A proline in an exposed loop, its nonpolar ring available to a partner, was the most distinctive feature of this site on a cupin 2 conserved barrel domain-containing protein from unclassified Betaproteobacteria. The binder was a helical minibinder of 71 residues. All structures here were computed, and each change in binding reflects a model's assessment of the variant's interface, not a measurement.

Target: MATELPLIRRIVTGFDESGASIFVEDGVAPFKRNPARPAHRAWPVWATGKLPVPVNDPDHGGEVRGIMPPIGGSVLKIVDIAPEPGDTVERERALAAERVRVRNAGLNPEPGVRRDPDGPHPGMHETDSIDYAIVLAGEVYAIMEKGETLMKTGDVLIQRGTNHAWSNRSDDYCRIAFVLVEATR

Starting design: MEKVDFDEDDPDFIYLKNLTPKEFREAFLFSYNMAAAFLKKKGGKDPGLKEALKQMAEYYEEHVKPLKKQE

A model of the two together, with the target as the first chain:
């Protein structure tokens, strides 16, 4: 039986008074759990302001309230996604309940994000960004409007502002790193 | 120690603000029960999730259960 995935160590570099490279932070990154999805964990690891930024630009992670990075910037997030129910009937019930909740909330609660709960999965959404997604542990299905594919540990996906969802159909957590860079259409 | 974030203004969570008190209470319990089932399937071997569910139960008693008076 697998145990929980390890916490994330965050190491940040910088410069000393002479301009030499040094380590300025080395510790356990904080994470959040959302009561809507209490088995999931989310690490807002780092965010930049509007690119290009100075190399000494501070962490803008506190400005990130949702999916999108700061305006004109980028964000690095790591997410632990818990499995959907293995039983088909239980899974269908859970997905149907999620569709109702997302539908009731409206389709575009965040600027630059459009949700599509009536699509192939209730988690379907698109963003005004280019996203780099890397599976760090476990596995997950990446779902498009047309088709889906299983991503395993080490696989990389380039999300080009496309409507998509993530579906963990395995027996344990999937850990994904996401880097989002704001983009135009 | 990890803490569960009950920020109702979180965009991934904000749709709950559009629910009636009854719907919100039911959604909260549904989410709790789904995660509890997953923890049970793991044989309880997830200390972080176990602590999160404890914090949710405390939040429920203080902030969610009283919403029954508004139904």

That proline, target P38, met binder A35 and M56, from the second and third helices. The binder's N-terminal loop ran along target K32 to P35, while its first helix reached toward R65, A105 and R115. Each trial altered the template, the best design up to that point.

## Trial 1: F6V+P47K

F6V+P47K underperformed in silico and was set aside. In the binder's N-terminal loop, valine still lay against target P35, though with less surface to offer than phenylalanine. At the start of the third helix, lysine only grazed target E4, where proline had packed. Either substitution could have been responsible.

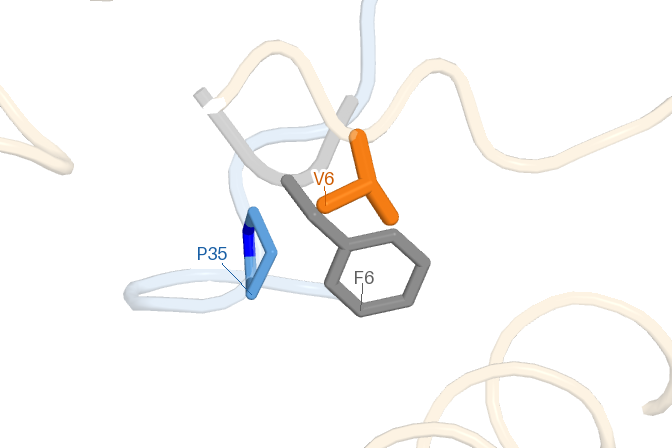
F6V beside target P35, with the old side chain in gray, the new one in orange and target residues in blue. Here and below, any dashes link polar atoms that lie close in one sampled model; a bond that most other predictions lack is treated as absent in the text.

## Trial 2: A35G

With A35G, the modelled interaction got much weaker, and the template stayed. Alanine in the binder's second helix had rested on target P38; the glycine variant could not be placed reliably. Losing the methyl group probably both removed a close fit and made the helix more flexible.

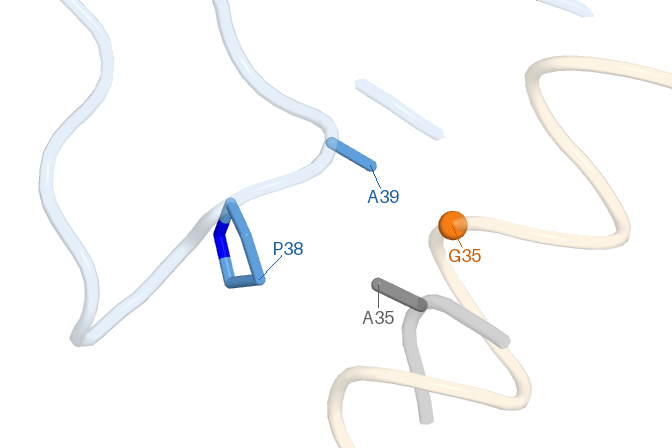
A35G, overlaid on the earlier pose, with target P38 and A39.

## Trial 3: F13Y

F13Y came out ahead in the prediction and became the template. Phenylalanine in the first helix had packed against target P35, whereas tyrosine merely brushed N34, and the salt bridge from binder E2 to target R33 disappeared. A hydroxyl may suit this partly polar loop, but the contacts did not explain the gain.

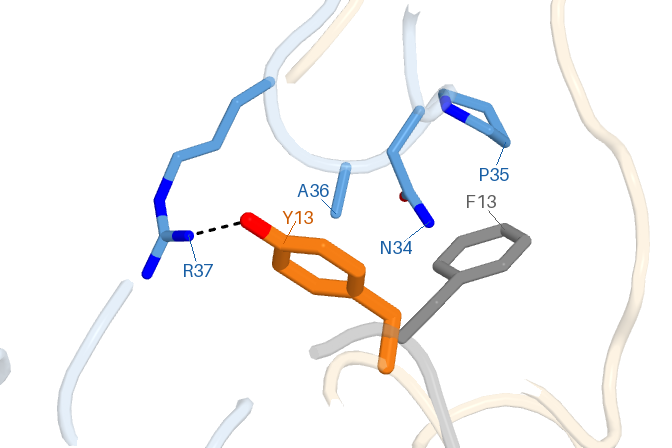
F13Y beside target N34, P35, A36 and R37.

## Trial 4: E23Q

E23Q was predicted to be neutral and was not kept. Glutamate in the second helix had no lasting partner, while glutamine reached target N104. Binder K42 gained a hydrogen bond to the backbone of target A2, but binder Y15 left target A105, so gains and losses may have cancelled.

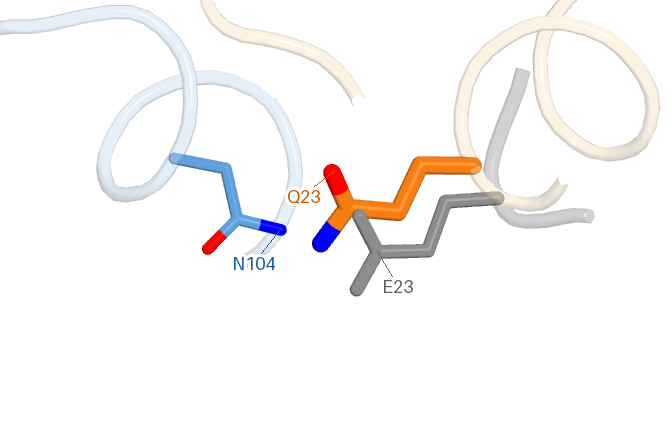
E23Q near target N104.

## Trial 5: V4I+D46I

V4I+D46I fell far behind in the prediction and was discarded. Binder V4 had leaned on target R33, and D46, in the loop before the third helix, had hydrogen-bonded to target Y173 despite the nearby like charge of E4. The variant had no dependable pose. Isoleucine could not make that bond and may have strained the turn, though V4I might also have contributed.

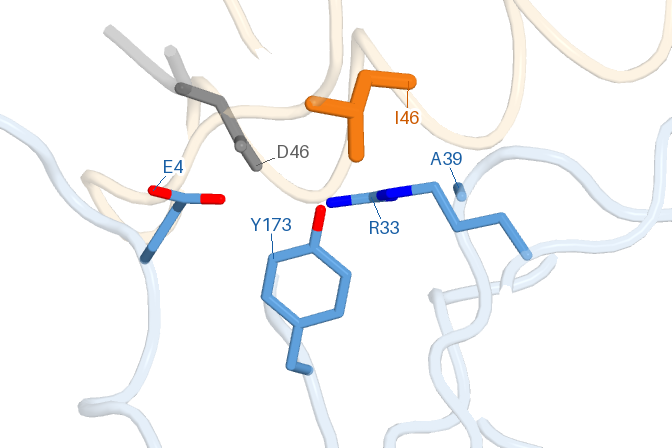
D46I, overlaid on the earlier pose, with target E4, R33, A39 and Y173.

## Trial 6: E8F

The modelled interaction got stronger with E8F, which was carried forward. Glutamate in the N-terminal loop had made no consistent contact; phenylalanine settled on target P35, a plausible gain because aromatic rings pack well against proline. Binder F6 also reached target P38, binder D9 formed a backbone hydrogen bond with target R65, and binder Y15 met target V102.

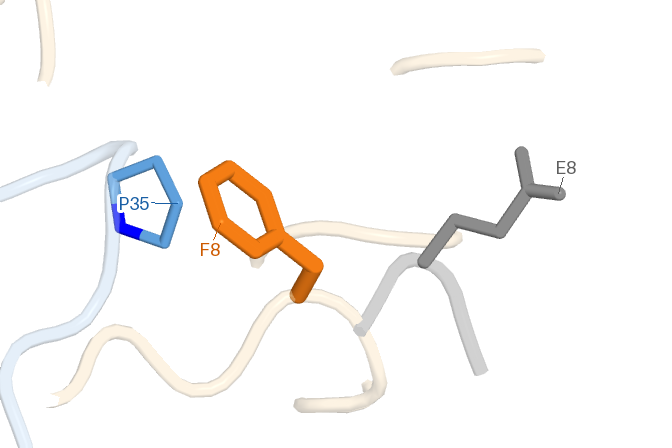
E8F at target P35, with the old binder overlaid on the new pose.

## Trial 7: Y15L+M56L

Y15L+M56L outperformed the template in silico and replaced it. In the first helix, tyrosine had touched target V102, A105 and P109 and hydrogen-bonded to R115; the smaller leucine lay against N108 and P109. Leucine at 56 kept methionine's contact with target P38, which binder L53 now joined as F6 withdrew, and binder A35 reached target A39. Closer helix packing around the proline may have helped, but neither substitution was tested alone.

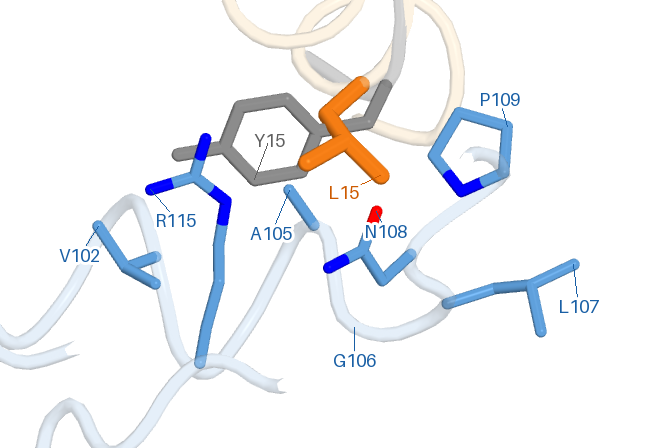
Y15L among target V102, A105, N108, P109 and R115.

## Trial 8: P47E

P47E made no appreciable difference in silico, so proline remained. Binder P47 had packed against target E4, and glutamate found no stable partner, perhaps avoiding the like charge. The contact seemed dispensable.

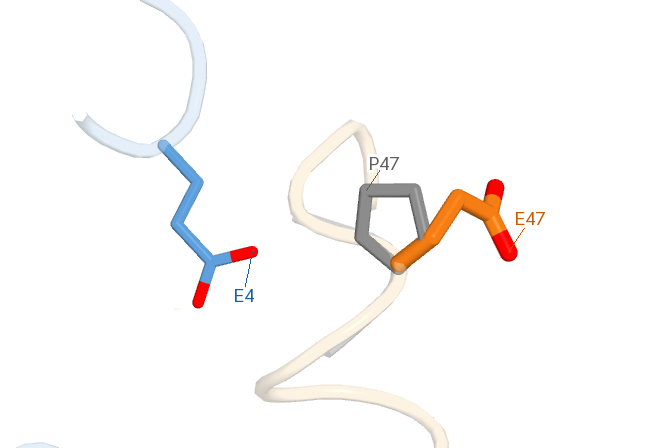
P47E near target E4.

## Trial 9: D12Q+L15M

D12Q+L15M drew level with the template in the prediction and was not adopted. In the first helix, glutamine traded aspartate's salt bridges with target R37 and R115 for a hydrogen bond to R37. Methionine kept target N108, left P109 and reached A105 and R115. New packing might have offset the lost charge pairing, or both changes might have mattered little.

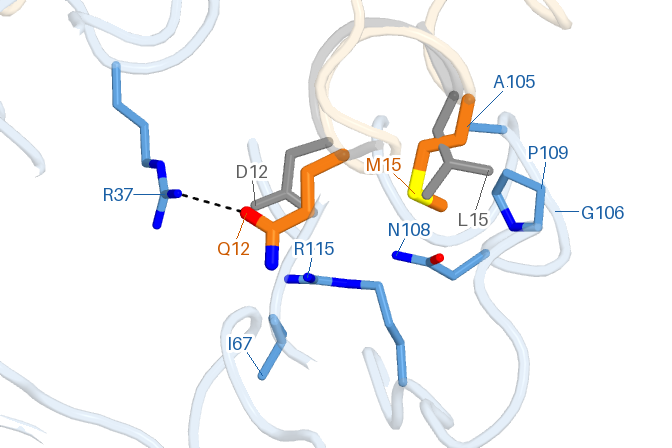
D12Q+L15M with target R37, A105, N108, P109 and R115.

## Trial 10: F30I

The modelled interaction held steady with F30I, and the template was unchanged. Phenylalanine in the second helix had spanned the helical target residues A94, A97 and R101, whereas isoleucine only skimmed A97. This broad contact apparently contributed less than its size suggested.

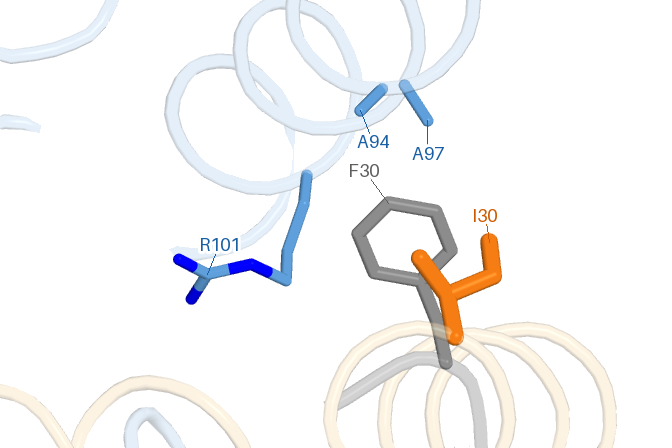
F30I facing target A94, A97 and R101.

## Trial 11: K42T

K42T was neutral in the prediction and was left out. Lysine, late in the second helix, had formed a salt bridge with target D172 and a hydrogen bond to the backbone of T3. The shorter threonine retained neither. Polar pairs at an interface's edge compete with water, which may explain why they were expendable.

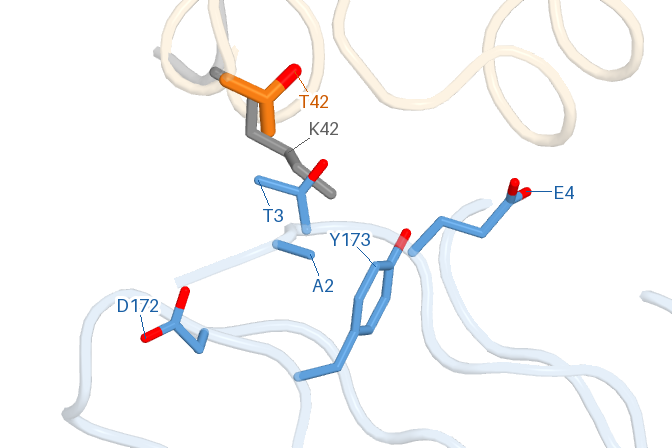
K42T near target T3 and D172.

## Trial 12: L56D

L56D was predicted to be strongly deleterious, and leucine stayed. This third-helix residue had covered target P38, and with aspartate no credible complex emerged. Methionine and leucine both offered nonpolar surface here, whereas a carboxylate would probably have had to shed water without gaining a partner on the ring.

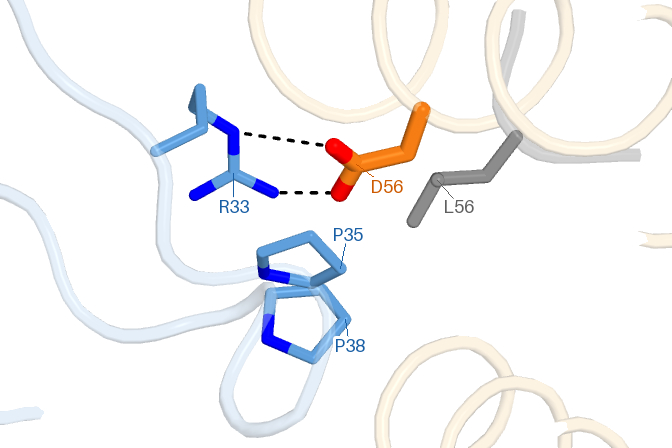
L56D with target R33, P35 and P38.

## Trial 13: D9E+L49F

D9E+L49F came out behind in the prediction and was dropped. Binder residue 9 only grazed target R65 in either form. In the third helix, phenylalanine kept leucine's contact with target A39 and added R33, but binder D46 lost its hydrogen bond to target Y173, and binder P47 and G48 separated from target E4. The larger ring may have displaced that turn, although D9E could not be excluded.

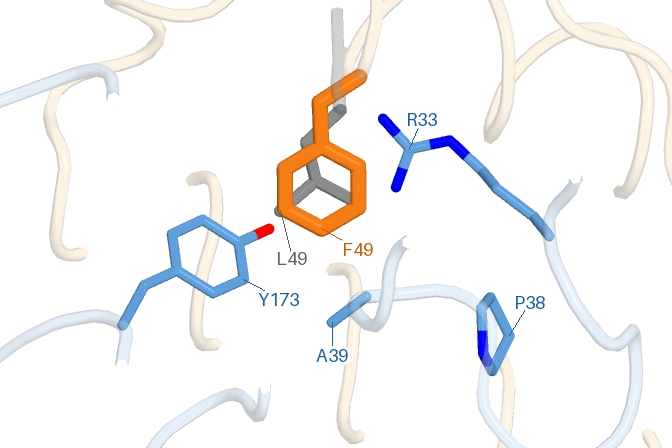
L49F among target R33, P38, A39 and Y173.

## Trial 14: D7P+P47L

The modelled interaction became far weaker with D7P+P47L, which was not retained. Binder D7 had packed against target K32 and paired with R33 through a backbone hydrogen bond, while binder P47 had touched target E4. The variant's placement was uncertain. Proline lacks an amide hydrogen and restricts the backbone, so D7P was the likelier cause, especially as position 47 had tolerated glutamate.

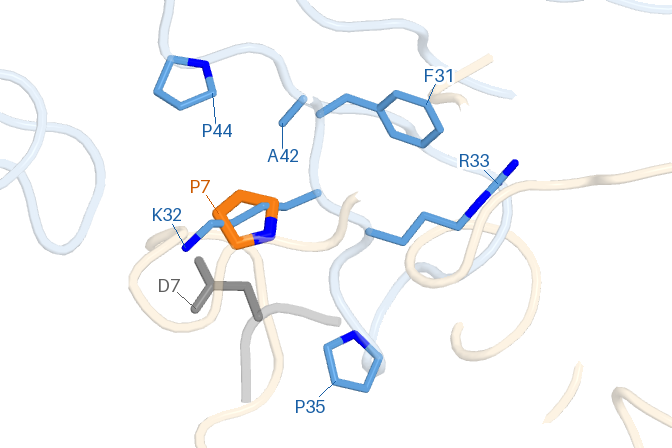
D7P, overlaid on the earlier pose, with target F31, K32, R33 and P35.

## Trial 15: Y13F+L19I

Y13F+L19I underperformed in silico, leaving the template in place. In this background, both rings at binder position 13 packed against target P35. In the loop after the first helix, isoleucine kept target N104 but lost leucine's contact with A105. The result agreed with the earlier predicted advantage of tyrosine, though the altered branching at 19 could also have mattered.

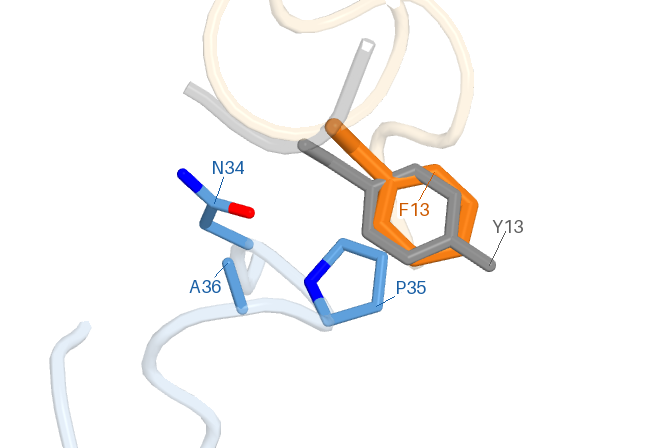
Y13F beside target N34, P35 and A36.

## Trial 16: A27E

A27E was predicted to be deleterious, so alanine was kept. Both residues, in the second helix, touched target R101, and glutamate added a salt bridge to it. However, binder F30 lost target A97. The longer, charged side chain may have disturbed the packing or cost more in desolvation than the bridge repaid.

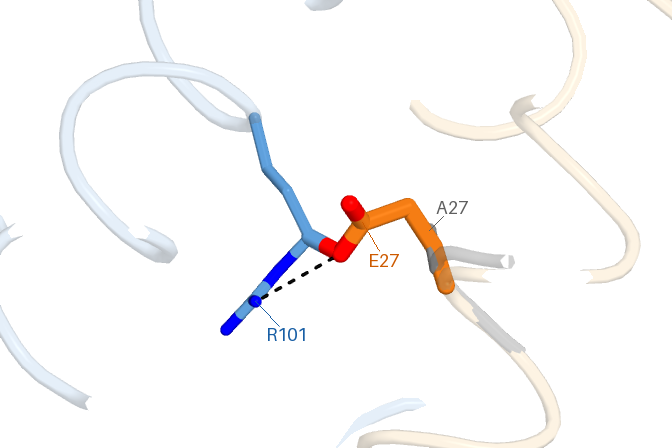
A27E facing target R101.

## Trial 17: L19D+D46Y

With L19D+D46Y the modelled interaction got weaker, and neither substitution was kept. Tyrosine at 46 spread over target T3, E4, D172 and Y173, hydrogen-bonding to D172 instead of Y173. Aspartate at 19 scarcely reached target N104, where leucine had covered N104 and A105. Binder P11, L15 and N18 also lost contacts, suggesting that the first helix loosened, though the two effects could not be separated.

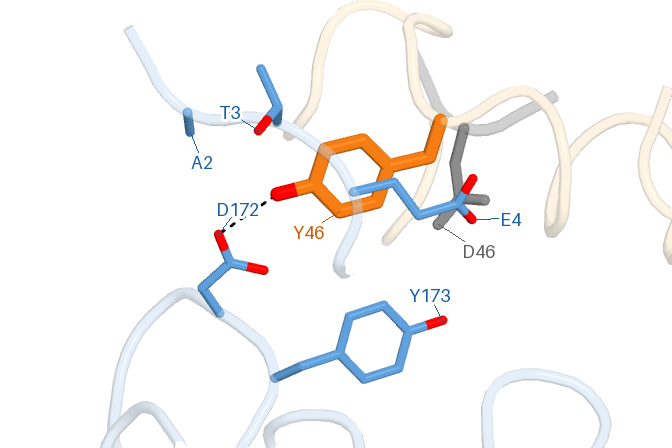
D46Y among target T3, E4, D172 and Y173.

## Trial 18: K41N

K41N left the modelled interaction essentially unchanged and was not adopted. Lysine in the second helix had paired with target D171, while asparagine made no persistent contact. As at position 42, an edge salt bridge appeared to add little.

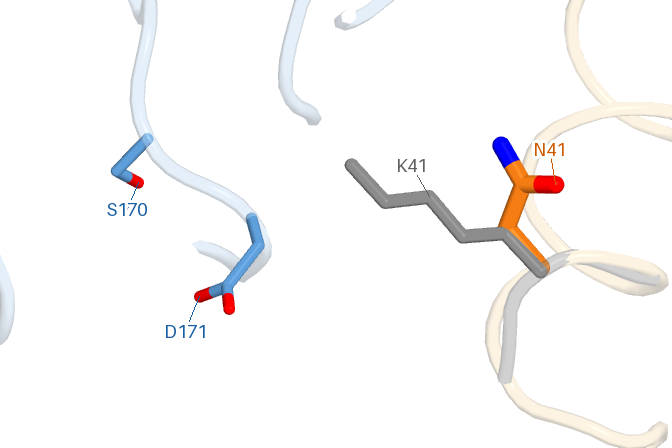
K41N near target S170 and D171.

## The final design

The best design, from trial 7, carried E8F+F13Y+Y15L+M56L. It came out far ahead of the starting design in the prediction, with a confidently modelled interface.

Final design: MEKVDFDFDDPDYILLKNLTPKEFREAFLFSYNMAAAFLKKKGGKDPGLKEALKQLAEYYEEHVKPLKKQE

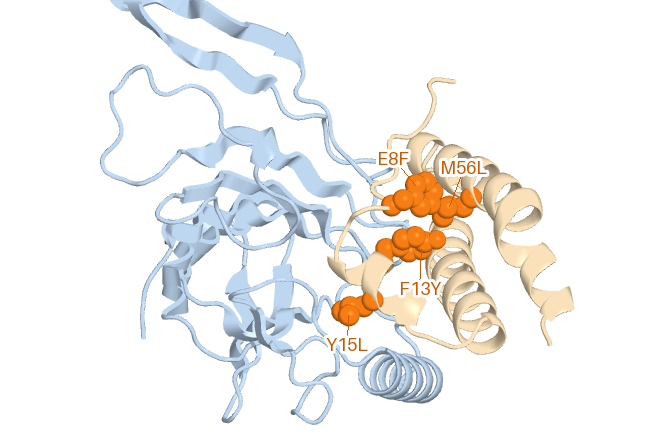
The final complex, with the target in pale blue, the binder in pale orange and the side chains changed from the start as orange spheres.

## What this target wants

The predictions favored nonpolar cover for the target's loop prolines. Target P38 was enclosed by binder A35, L53 and L56, and glycine at 35 or aspartate at 56 was strongly disfavored. Target P35 suited aromatic partners at binder positions 6, 8 and 13, with the clearest evidence for phenylalanine at 8 and tyrosine at 13.

Less certainly, because the evidence came from paired substitutions, the predictions favored a backbone at binder position 7 able to pair with target R33, leucine at 19 against target N104 and A105, leucine at 15 near target P109, and the turn formed by binder D46 to G48 beside target E4 and Y173. Proline at 7, aspartate at 19, isoleucine at 46 and a bulky ring at 49 were best avoided on that evidence.

Additional salt bridges were not reliably rewarded: binder K41 and K42 could each be replaced without predicted cost, as could F30 and P47, and alanine at 27 was preferred to glutamate opposite target R101. Overall, the predictions favored close nonpolar fit at the center over charge pairing at the rim.